User: What is the target, and what is its site like?

Reply: It is a PepSY domain-containing protein from Pseudomonadota, possibly just one domain of it. The site spans strands and loops, mixing many arginines and lysines with aromatic, aliphatic and acidic residues.

User: Here is the target sequence: MIDEQTALAIARAEAQALGWAFGEPVEAVLRRRRSWFGKLEDRGQWKIRTNAMALGTCAWFVIDASDGRILEKGYVPR

And here is the starting antibody Fv: VH: EVQLVESGGGLVQPGGSLRLSCAASGFDFSLAAMNWVRQAPGKGLEWVGQIESEYYNYTTHYAESVKGRFTISRDDSKNSLYLQMNSLKTEDTAVYYCARISFFEDYRFYWGQGTTVTVSS VL: DIVMTQTPLSLSVTPGQPASISCKSSQSLVDEDGETYLNWVLQKPGQSPQRLIYEASNRDSGVPDRFSGSGSGTDFTLKISRVEAEDVGVYYCMQDYAGYTFGQGTKLEIK

Backbone model:
């Protein structure tokens, strides 16, 4: 299981590699993965959003809490 | 900028087949679950199906109305999504949209312009 | 499949007046952790659909604060406090609890 700090480090490293701004404040929330049938599984996902409280560019990430694999990512102007 | 461009629509007779394509750009397509949504003339939106990313073993899901007739596939090396439609019925007439539907609160919905499928005698 | 039922199916509203749209689901859209899987989507004339509200009450980025969502369980409401000309289009509720299902749509017009 990876903690919030590790998930943030993974996201920040990926943003740096892609040239994406990683603005504050950064929100990180742990959620359980949901199956197609709506059942919550024990497997967790870190959901990370940068620049959370302001207008501007936002990087976001979904990271597997068990192994740190990036499951989804994006970079949007705001 | 995210772009989704559908193609392959046309006129086909009932019982026929048609293959739709969607070219994606501006995001990491390989990480995204991808969807087909349709809209019949003068009607509302109807979800058709989804294909998940490689992480979820490319698992597909279909609306009951299309199960057994439609097949969703993807080619991550080409950033492309496909819909194979077989045994077409007149009720399949619609504009078909390629879509990335987000569950994350700051993740935008992205939809293409659509491609029109007309099934008539 | 989860059935989503919207009322009304059409509205004609004087600019500056409020509007309210109801959406009911055939089963609860709330998971074991209390998260709600209800979205509101707008399709403006000649455009692709866009999300307005996620998780029943959270406005998407760039959505004006005159839009608000509420509800829990099976009963949900979208409110527009003061309708403007740019708000015309068809509004859909959409569940993402188990698969995806759209309501029938509510067409909003300015009179």
């Amino acid at each position: 299981m990876i903690d919030e700090q590790t998930a943030l480090a993974i996201a920040r490293a990926e943003a740096q590699a892609l040239g994406w701004a990683f603005g504050e404040p950064v929100e990180a929330v742990l959620r359980r993965r949901r199956s197609w049938f709506g059942k919550l599984e024990d497997r967790g996902q870190w959901k990370i959003r940068t620049n959370a409280m302001a207008l501007g560019t936002c990087a976001w990430f979904v990271i597997d809490a068990s192994d740190g694999r990036i499951l989804e990512k994006g970079y949007v102007p705001r | 900028e995210v772009q989704l461009v559908e193609s392959g629509g046309g006129l086909v007779q009932p019982g026929g087949s048609l293959r739709l394509s969607c070219a994606a750009s501006g995001f990491d397509f390989s990480l995204a679950a991808m969807n087909w949504v349709r809209q019949a003339p003068g009607k509302g939106l109807e979800w058709v199906g989804q294909i998940e990313s490689e992480y979820y073993n490319y698992t597909t899901h279909y609306a009951e109305s299309v199960k057994g007739r439609f097949t969703i596939s993807r080619d991550d090396s080409k950033n492309s999504l496909y819909l194979q439609m077989n045994s077409l019925k007149t009720e399949d007439t619609a504009v078909y949209y390629c879509a990335r539907i987000s569950f994350f609160e700051d993740y935008r919905f992205y939809w293409g312009q659509g491609t029109t499928v007309t099934v008539s005698s | 499949d989860i059935v989503m039922t919207q009322t009304p199916l059409s509205l004609s509203v004087t600019p500056g007046q409020p509007a309210s749209i109801s959406c009911k689901s055939s089963q609860s859209l709330v998971d074991e952790d209390g998260e709600t899987y209800l979205n509101w989507v707008l399709q403006k004339p000649g455009q692709s659909p866009q999300r307005l509200i996620y998780e029943a009450s959270n406005r998407d980025s760039g959505v004006p604060d005159r839009f608000s969502g509420s509800g829990s369980g099976t009963d949900f409401t979208l409110k527009i406090s003061r309708v403007e000309a740019e708000d015309v289009g068809v509004y859909y509720c959409m569940q993402d609890y188990a698969g995806y299902t759209f309501g029938q749509g509510t067409k909003l017009e300015i009179k």

Reply: Nothing here is assayed; all structures and effects on binding are model predictions. H: and L: mark the binder's heavy and light chains, each numbered sequentially, and unprefixed residues are the target's. Each trial is compared with the parent sequence, the best design so far.

User: Would L:D96T with L:A98Q likely compromise the binder's hold?

Reply: Unlikely; the hold is predicted to tighten, and both CDR-L3 mutations enter the parent sequence. L:T96 gives up a backbone hydrogen bond to R34, while L:Q98 rests against F37 as the alanine does. Elsewhere, H:R100 gains a hydrogen bond to the K73 backbone and H:Y107 meets V62. Neither mutation can be credited alone.

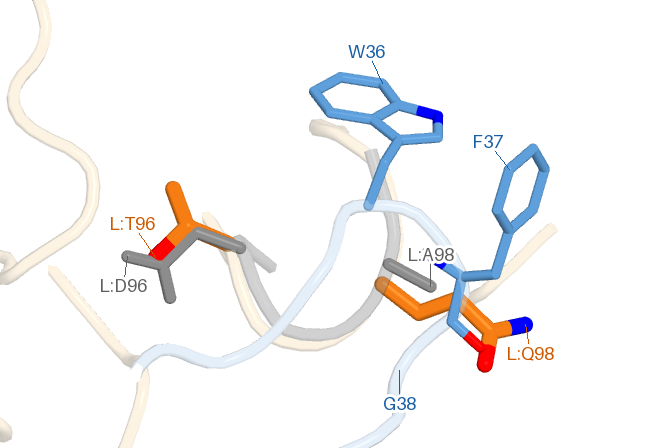
L:A98Q and L:D96T near W36, F37 and G38, with old side chains gray, new ones orange and target residues blue. Throughout, dashed lines are the polar contacts of just the one model drawn; the text follows the consensus of the predictions, so the two can differ.

User: What's the binding outcome of H:F103M, H:Y107E and L:Y97F?

Reply: No meaningful shift is predicted, so the parent sequence stays. In CDR-H3, H:M103 loses only a glancing touch on R33, while H:E107 gives up packing against W60 and V62. L:F97 drops one hydrogen bond to R34 but keeps the backbone bond and packing, suggesting the hydroxyl is dispensable.

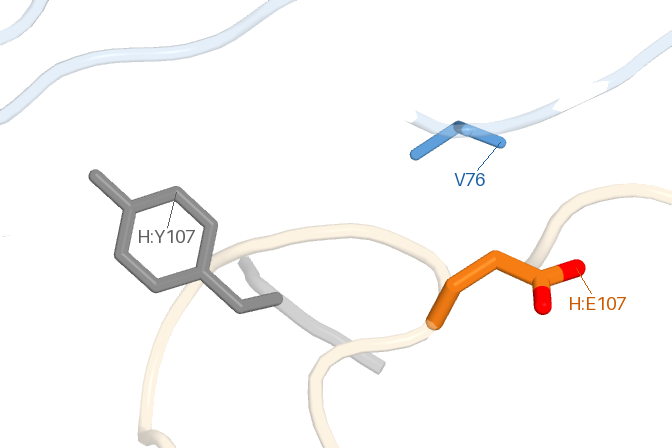
H:Y107E near V76, with the old binder laid onto the new pose.

User: Is H:Y55A with H:D106S an improvement or a regression?

Reply: A predicted regression. In CDR-H2, H:Y55 hydrogen-bonds to R43 and D64 and lies against R69 and L71; alanine only grazes the latter pair. H:S106 loses the aspartate's salt bridge to K47. Either loss could be responsible.

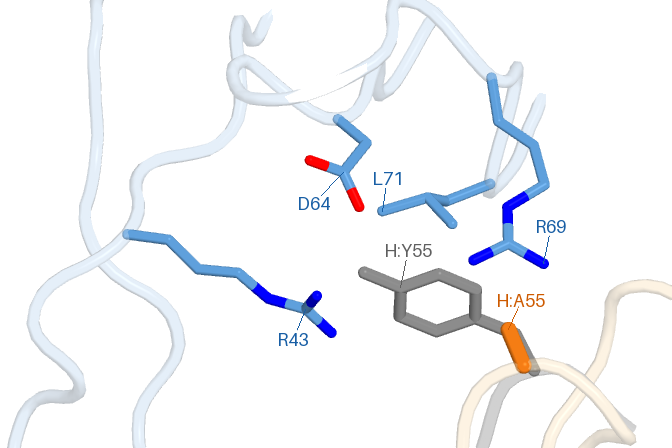
H:Y55A beside R43, D64, R69 and L71.

User: Would H:Y110H likely weaken the hold?

Reply: Unlikely; the predicted hold stays the same, and the mutation is not kept. Neither ring makes a lasting target contact from this CDR-H3 position.

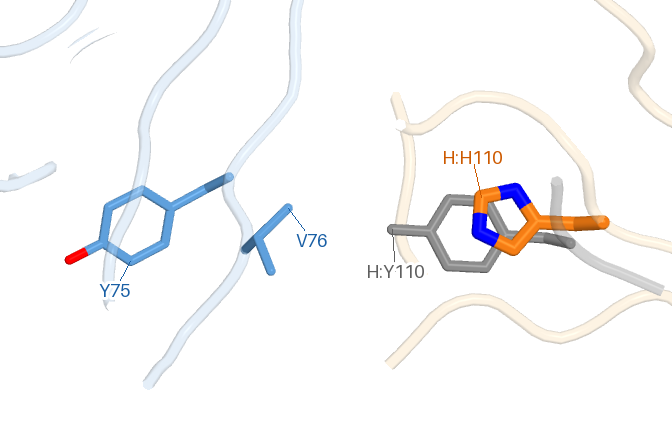
H:Y110H with Y75 and V76.

User: What's the binding outcome of L:Y37E?

Reply: A predicted reduction. This CDR-L1 residue still lies against R34, and glutamate adds a salt bridge to it. However, H:F104 leaves Q45 while gaining W60, and H:Y107 leaves V62. These shifts may offset the new charge pair in this parent sequence.

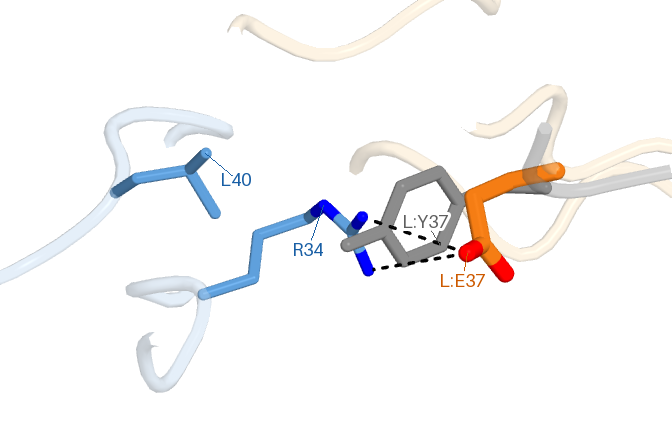
L:Y37E beside R34 and L40.

User: Does the variant with H:L31N, H:Y56I and H:R100V improve or regress?

Reply: It regresses sharply in the prediction. In CDR-H1, H:N31 contacts L71 and E72, whereas leucine contacts E72 and K73. H:I56 keeps R33 but lacks a hydroxyl to bond with Q45. H:V100 loses both W60 and the K73 backbone, and the salt bridge from H:D28 to K73 also goes. Releasing K73 may contribute, but no mutation is isolated.

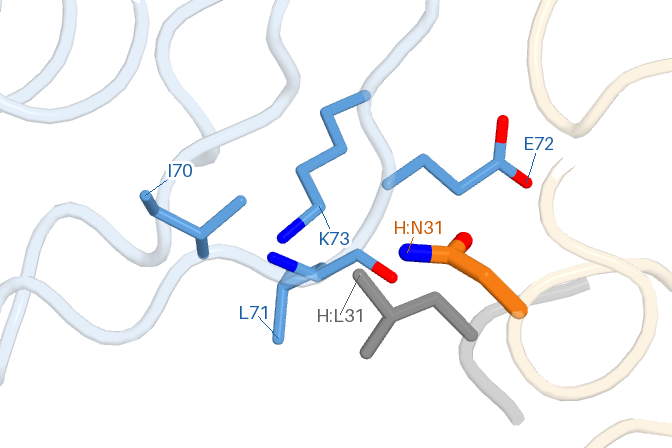
H:L31N beside I70, L71, E72 and K73.

User: Would H:E52R with H:D106G likely compromise the hold?

Reply: Yes, a weaker hold is predicted. H:E52 in CDR-H2 forms a salt bridge with R33, as H:D106 does with K47, and neither replacement keeps a stable contact. Removing two acids and adding an arginine probably suits this basic surface poorly.

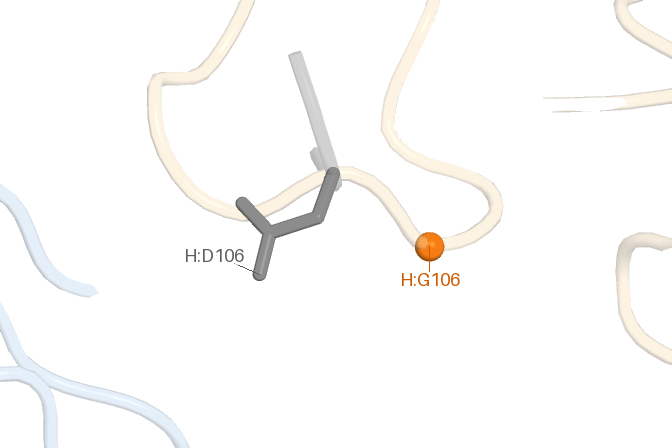
H:D106G, with the old binder laid onto the new pose and no target residue close enough to draw.

User: What's the binding outcome of H:Y56F, H:Y110N and L:G99I?

Reply: A computed reduction. H:F56 stays against R33 but loses the hydrogen bond to Q45, and H:N110 remains out of steady contact. L:I99 presses on W36, which glycine only brushes. Hydrogen bonds from H:R100 to K73 and H:S102 to E72 also vanish, so polar losses may outweigh the added packing.

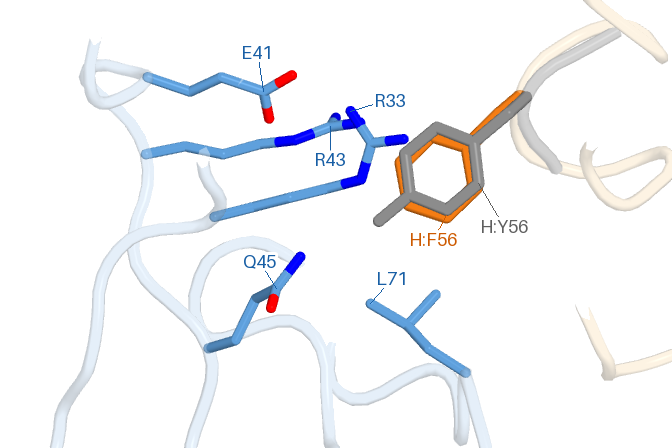
H:Y56F among R33, E41, R43 and Q45.

User: Is H:R100F with L:G99W an improvement or a regression?

Reply: A large predicted regression. In the parent sequence, H:R100 engages W60 and the K73 backbone, and L:G99 skims W36. The variant cannot be placed reliably on the target, so its contacts offer no explanation.

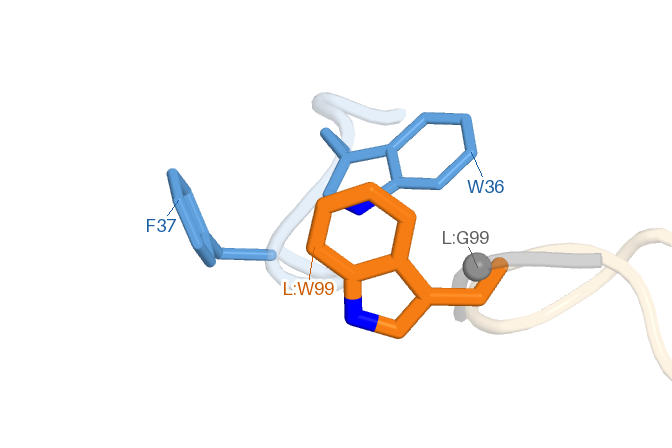
L:G99W near W36 and F37, with the variant laid onto the earlier design's pose.

User: Would H:A32S likely loosen the hold?

Reply: Unlikely; the hold is predicted to tighten greatly, and the mutation joins the parent sequence. Neither alanine nor serine steadily touches the target from this CDR-H1 position. Elsewhere, H:Y56 gains packing and a hydrogen bond with E41 and framework H:H61 meets F37, while H:Q50 leaves W36 and H:R100 leaves W60 and K73. The effect appears indirect, perhaps through loop positioning.

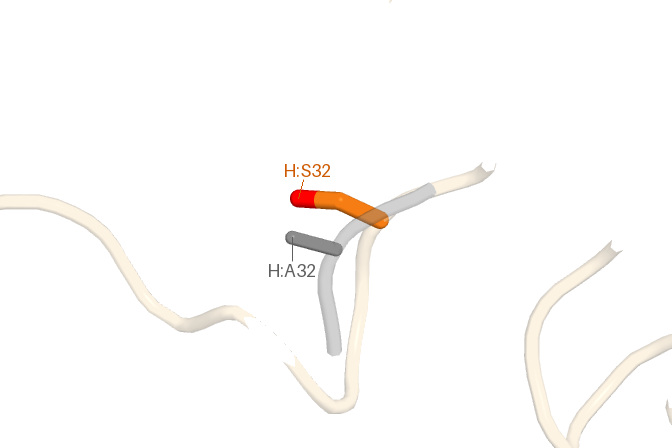
H:A32S, with no target residue close enough to draw.

User: What's the binding outcome of H:E105D?

Reply: A large predicted reduction. Neither acid has a steady target partner, yet H:Y56 loses E41 and H:H61 loses F37. Shortening the side chain may reshape CDR-H3 in this background, though direct contacts do not explain the result.

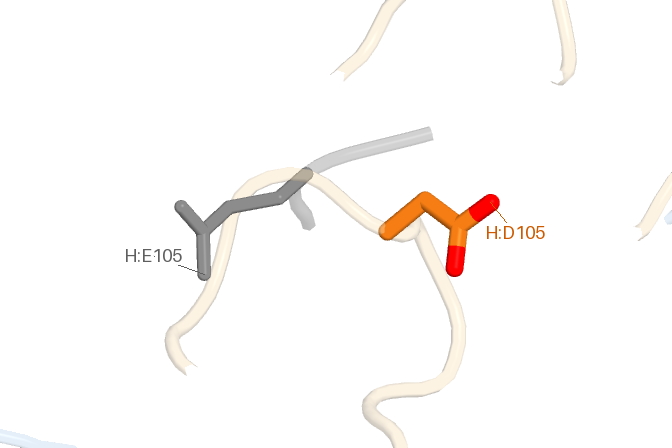
H:E105D, with no target residue close enough to draw.

User: Does H:L31M with H:F104N improve on the parent sequence or regress?

Reply: Predicted binding regresses greatly. H:M31 keeps leucine's contacts with L71, E72 and K73. H:F104 nestles against K47, I48, R49, W60 and V62, with backbone hydrogen bonds to K47 and E72, whereas asparagine merely grazes W60 and V62. Losing the ring from this partly hydrophobic patch is a plausible cause, though it is not tested alone.

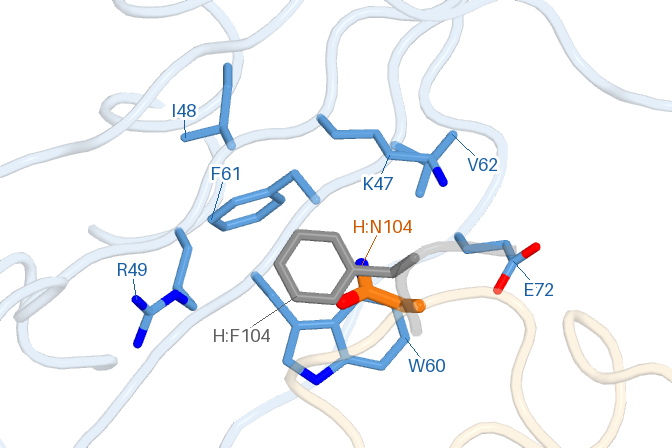
H:F104N among K47, I48, R49, W60 and V62.

User: Would L:D33E likely compromise the hold?

Reply: Unlikely; the modelled hold is about the same, so the parent sequence stands. Either acid in this CDR-L1 position pairs with R32 and rests on L40, so the extra length seems to matter little.

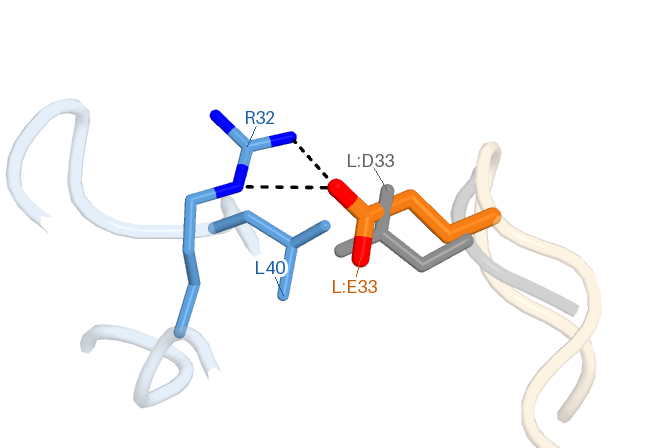
L:D33E beside R32 and L40.

User: What's the binding outcome of H:N57S, H:E105D and L:D33E?

Reply: A large computed reduction. Neither heavy-chain position holds the target before or after, and L:E33 keeps R32 and L40. The E41 and F37 contacts disappear just as with H:E105D alone, which points toward that mutation.

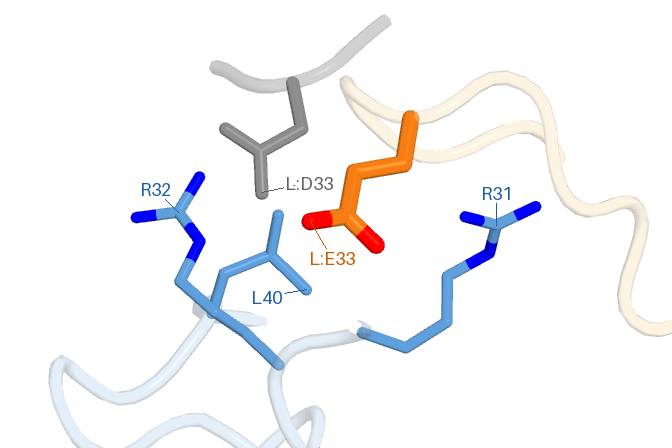
L:D33E with R31, R32 and L40.

User: Is the variant with H:I101V, H:E105D and L:D33E an improvement or a regression?

Reply: A predicted improvement, and all three enter the parent sequence. Both CDR-H3 positions still lack stable target contacts, and L:E33 retains R32 and L40. H:Y107 gains R33, H:H61 trades F37 for a hydrogen bond to W36, and H:Y56 loses Q45 but keeps E41. The smaller H:V101 may let the loop accommodate H:D105, though H:I101V is never tried alone.

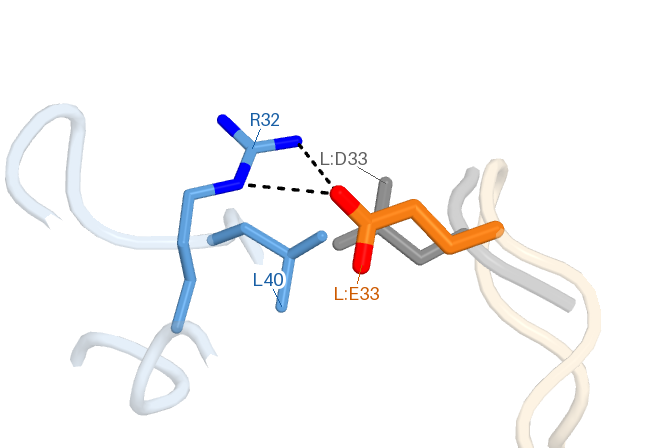
L:D33E next to R32 and L40.

User: Would L:Y37H with L:G99H likely weaken the hold?

Reply: Unlikely; the hold is expected to stay level, and neither is kept. L:H37 lies against R34 as tyrosine does, and L:H99 adds packing on W36. Hydrogen bonds from H:H61 to W36 and H:F104 to K47 go while L:E32 pairs with R34, so gains and losses may cancel.

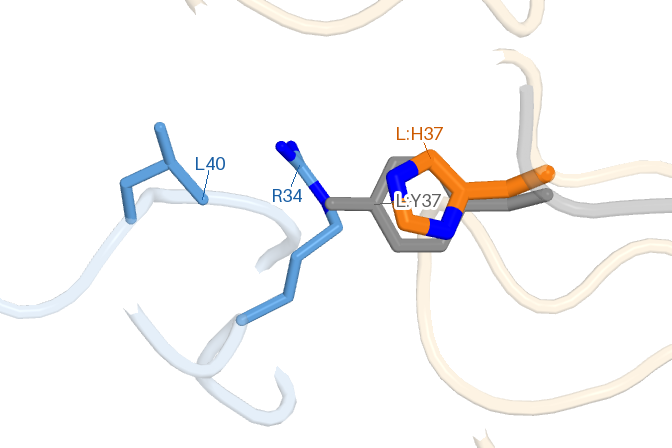
L:Y37H beside R34 and L40.

User: What's the binding outcome of L:Y37E on the current parent sequence?

Reply: No meaningful predicted shift, so it is not adopted. Glutamate again keeps the packing on R34 and adds a salt bridge, while H:Y107 leaves R33. The charge pair brings no net benefit in either background, and the earlier penalty seems to depend on context.

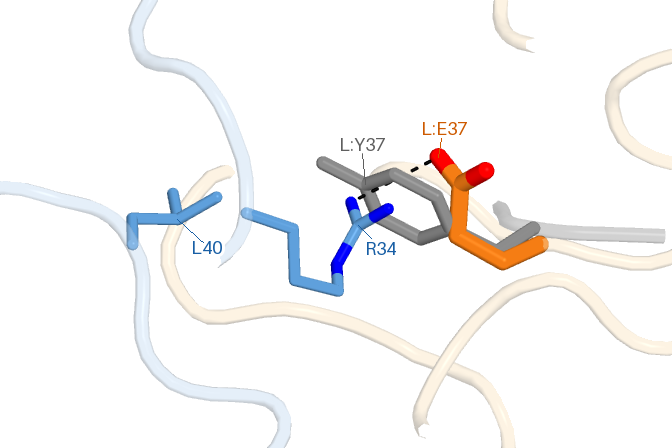
L:Y37E with R34 and L40.

User: Is L:Q98L an improvement or a regression?

Reply: Neither; it is predicted to perform on par and is not kept. Glutamine rests on G38 and leucine on neighboring F37, apparently an even exchange along the same target loop.

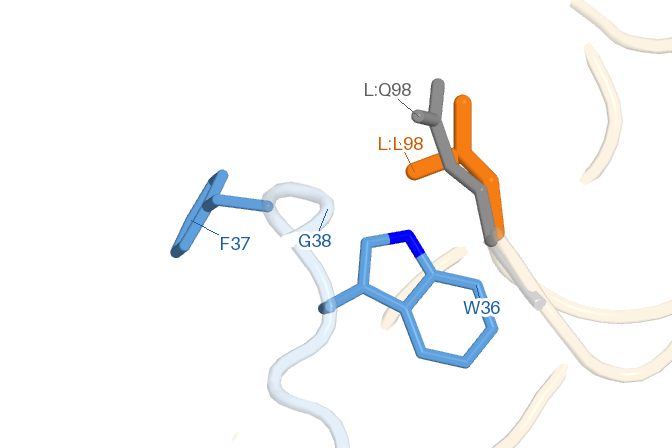
L:Q98L near W36, F37 and G38.

User: Which design is best overall?

Reply: The one carrying H:A32S, H:I101V, H:E105D, L:D33E, L:D96T and L:A98Q, which is predicted to bind far better than the start: VH: EVQLVESGGGLVQPGGSLRLSCAASGFDFSLSAMNWVRQAPGKGLEWVGQIESEYYNYTTHYAESVKGRFTISRDDSKNSLYLQMNSLKTEDTAVYYCARVSFFDDYRFYWGQGTTVTVSS VL: DIVMTQTPLSLSVTPGQPASISCKSSQSLVDEEGETYLNWVLQKPGQSPQRLIYEASNRDSGVPDRFSGSGSGTDFTLKISRVEAEDVGVYYCMQTYQGYTFGQGTKLEIK

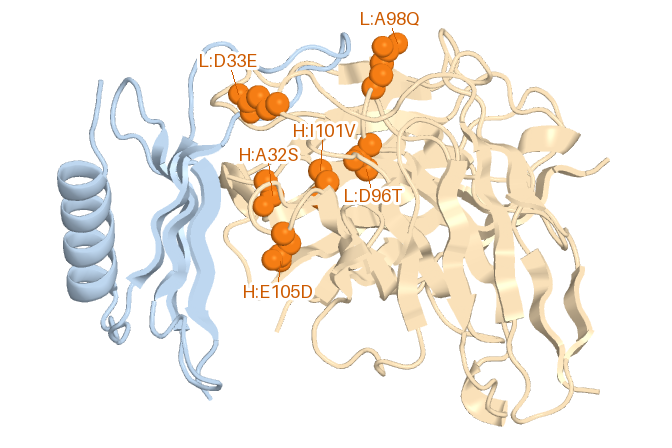
The whole final complex, with the target pale blue, the binder pale orange and side chains that differ from the start as orange spheres.

User: What does this target want from a binder?

Reply: The predictions favor aromatic rings on the strands and acids facing the basic residues. H:F104 covers the patch around W60 and V62, while H:Y55 and H:Y56 combine packing with hydrogen bonds to D64 and E41. H:F103 also packs broadly in the final complex, although an earlier variant tolerates methionine there. H:D28, H:E52, H:D106 and L:E33 pair with K73, R33, K47 and R32 respectively, and H:R100 pairs with E72. Rings at H:W47, H:H61 and L:Y100 surround W36.

Away from direct contact, the predictions favor serine at H:32, and H:D105 only in the combination that includes H:V101. They argue against stripping the rings from H:F104 or H:Y55, the hydroxyl from H:Y56, or the charges from H:E52, H:D106 or H:R100, although that evidence comes from combined mutations. They also give no reason to chase an extra salt bridge at L:37 or bulk at L:99, where the added contacts come with losses elsewhere.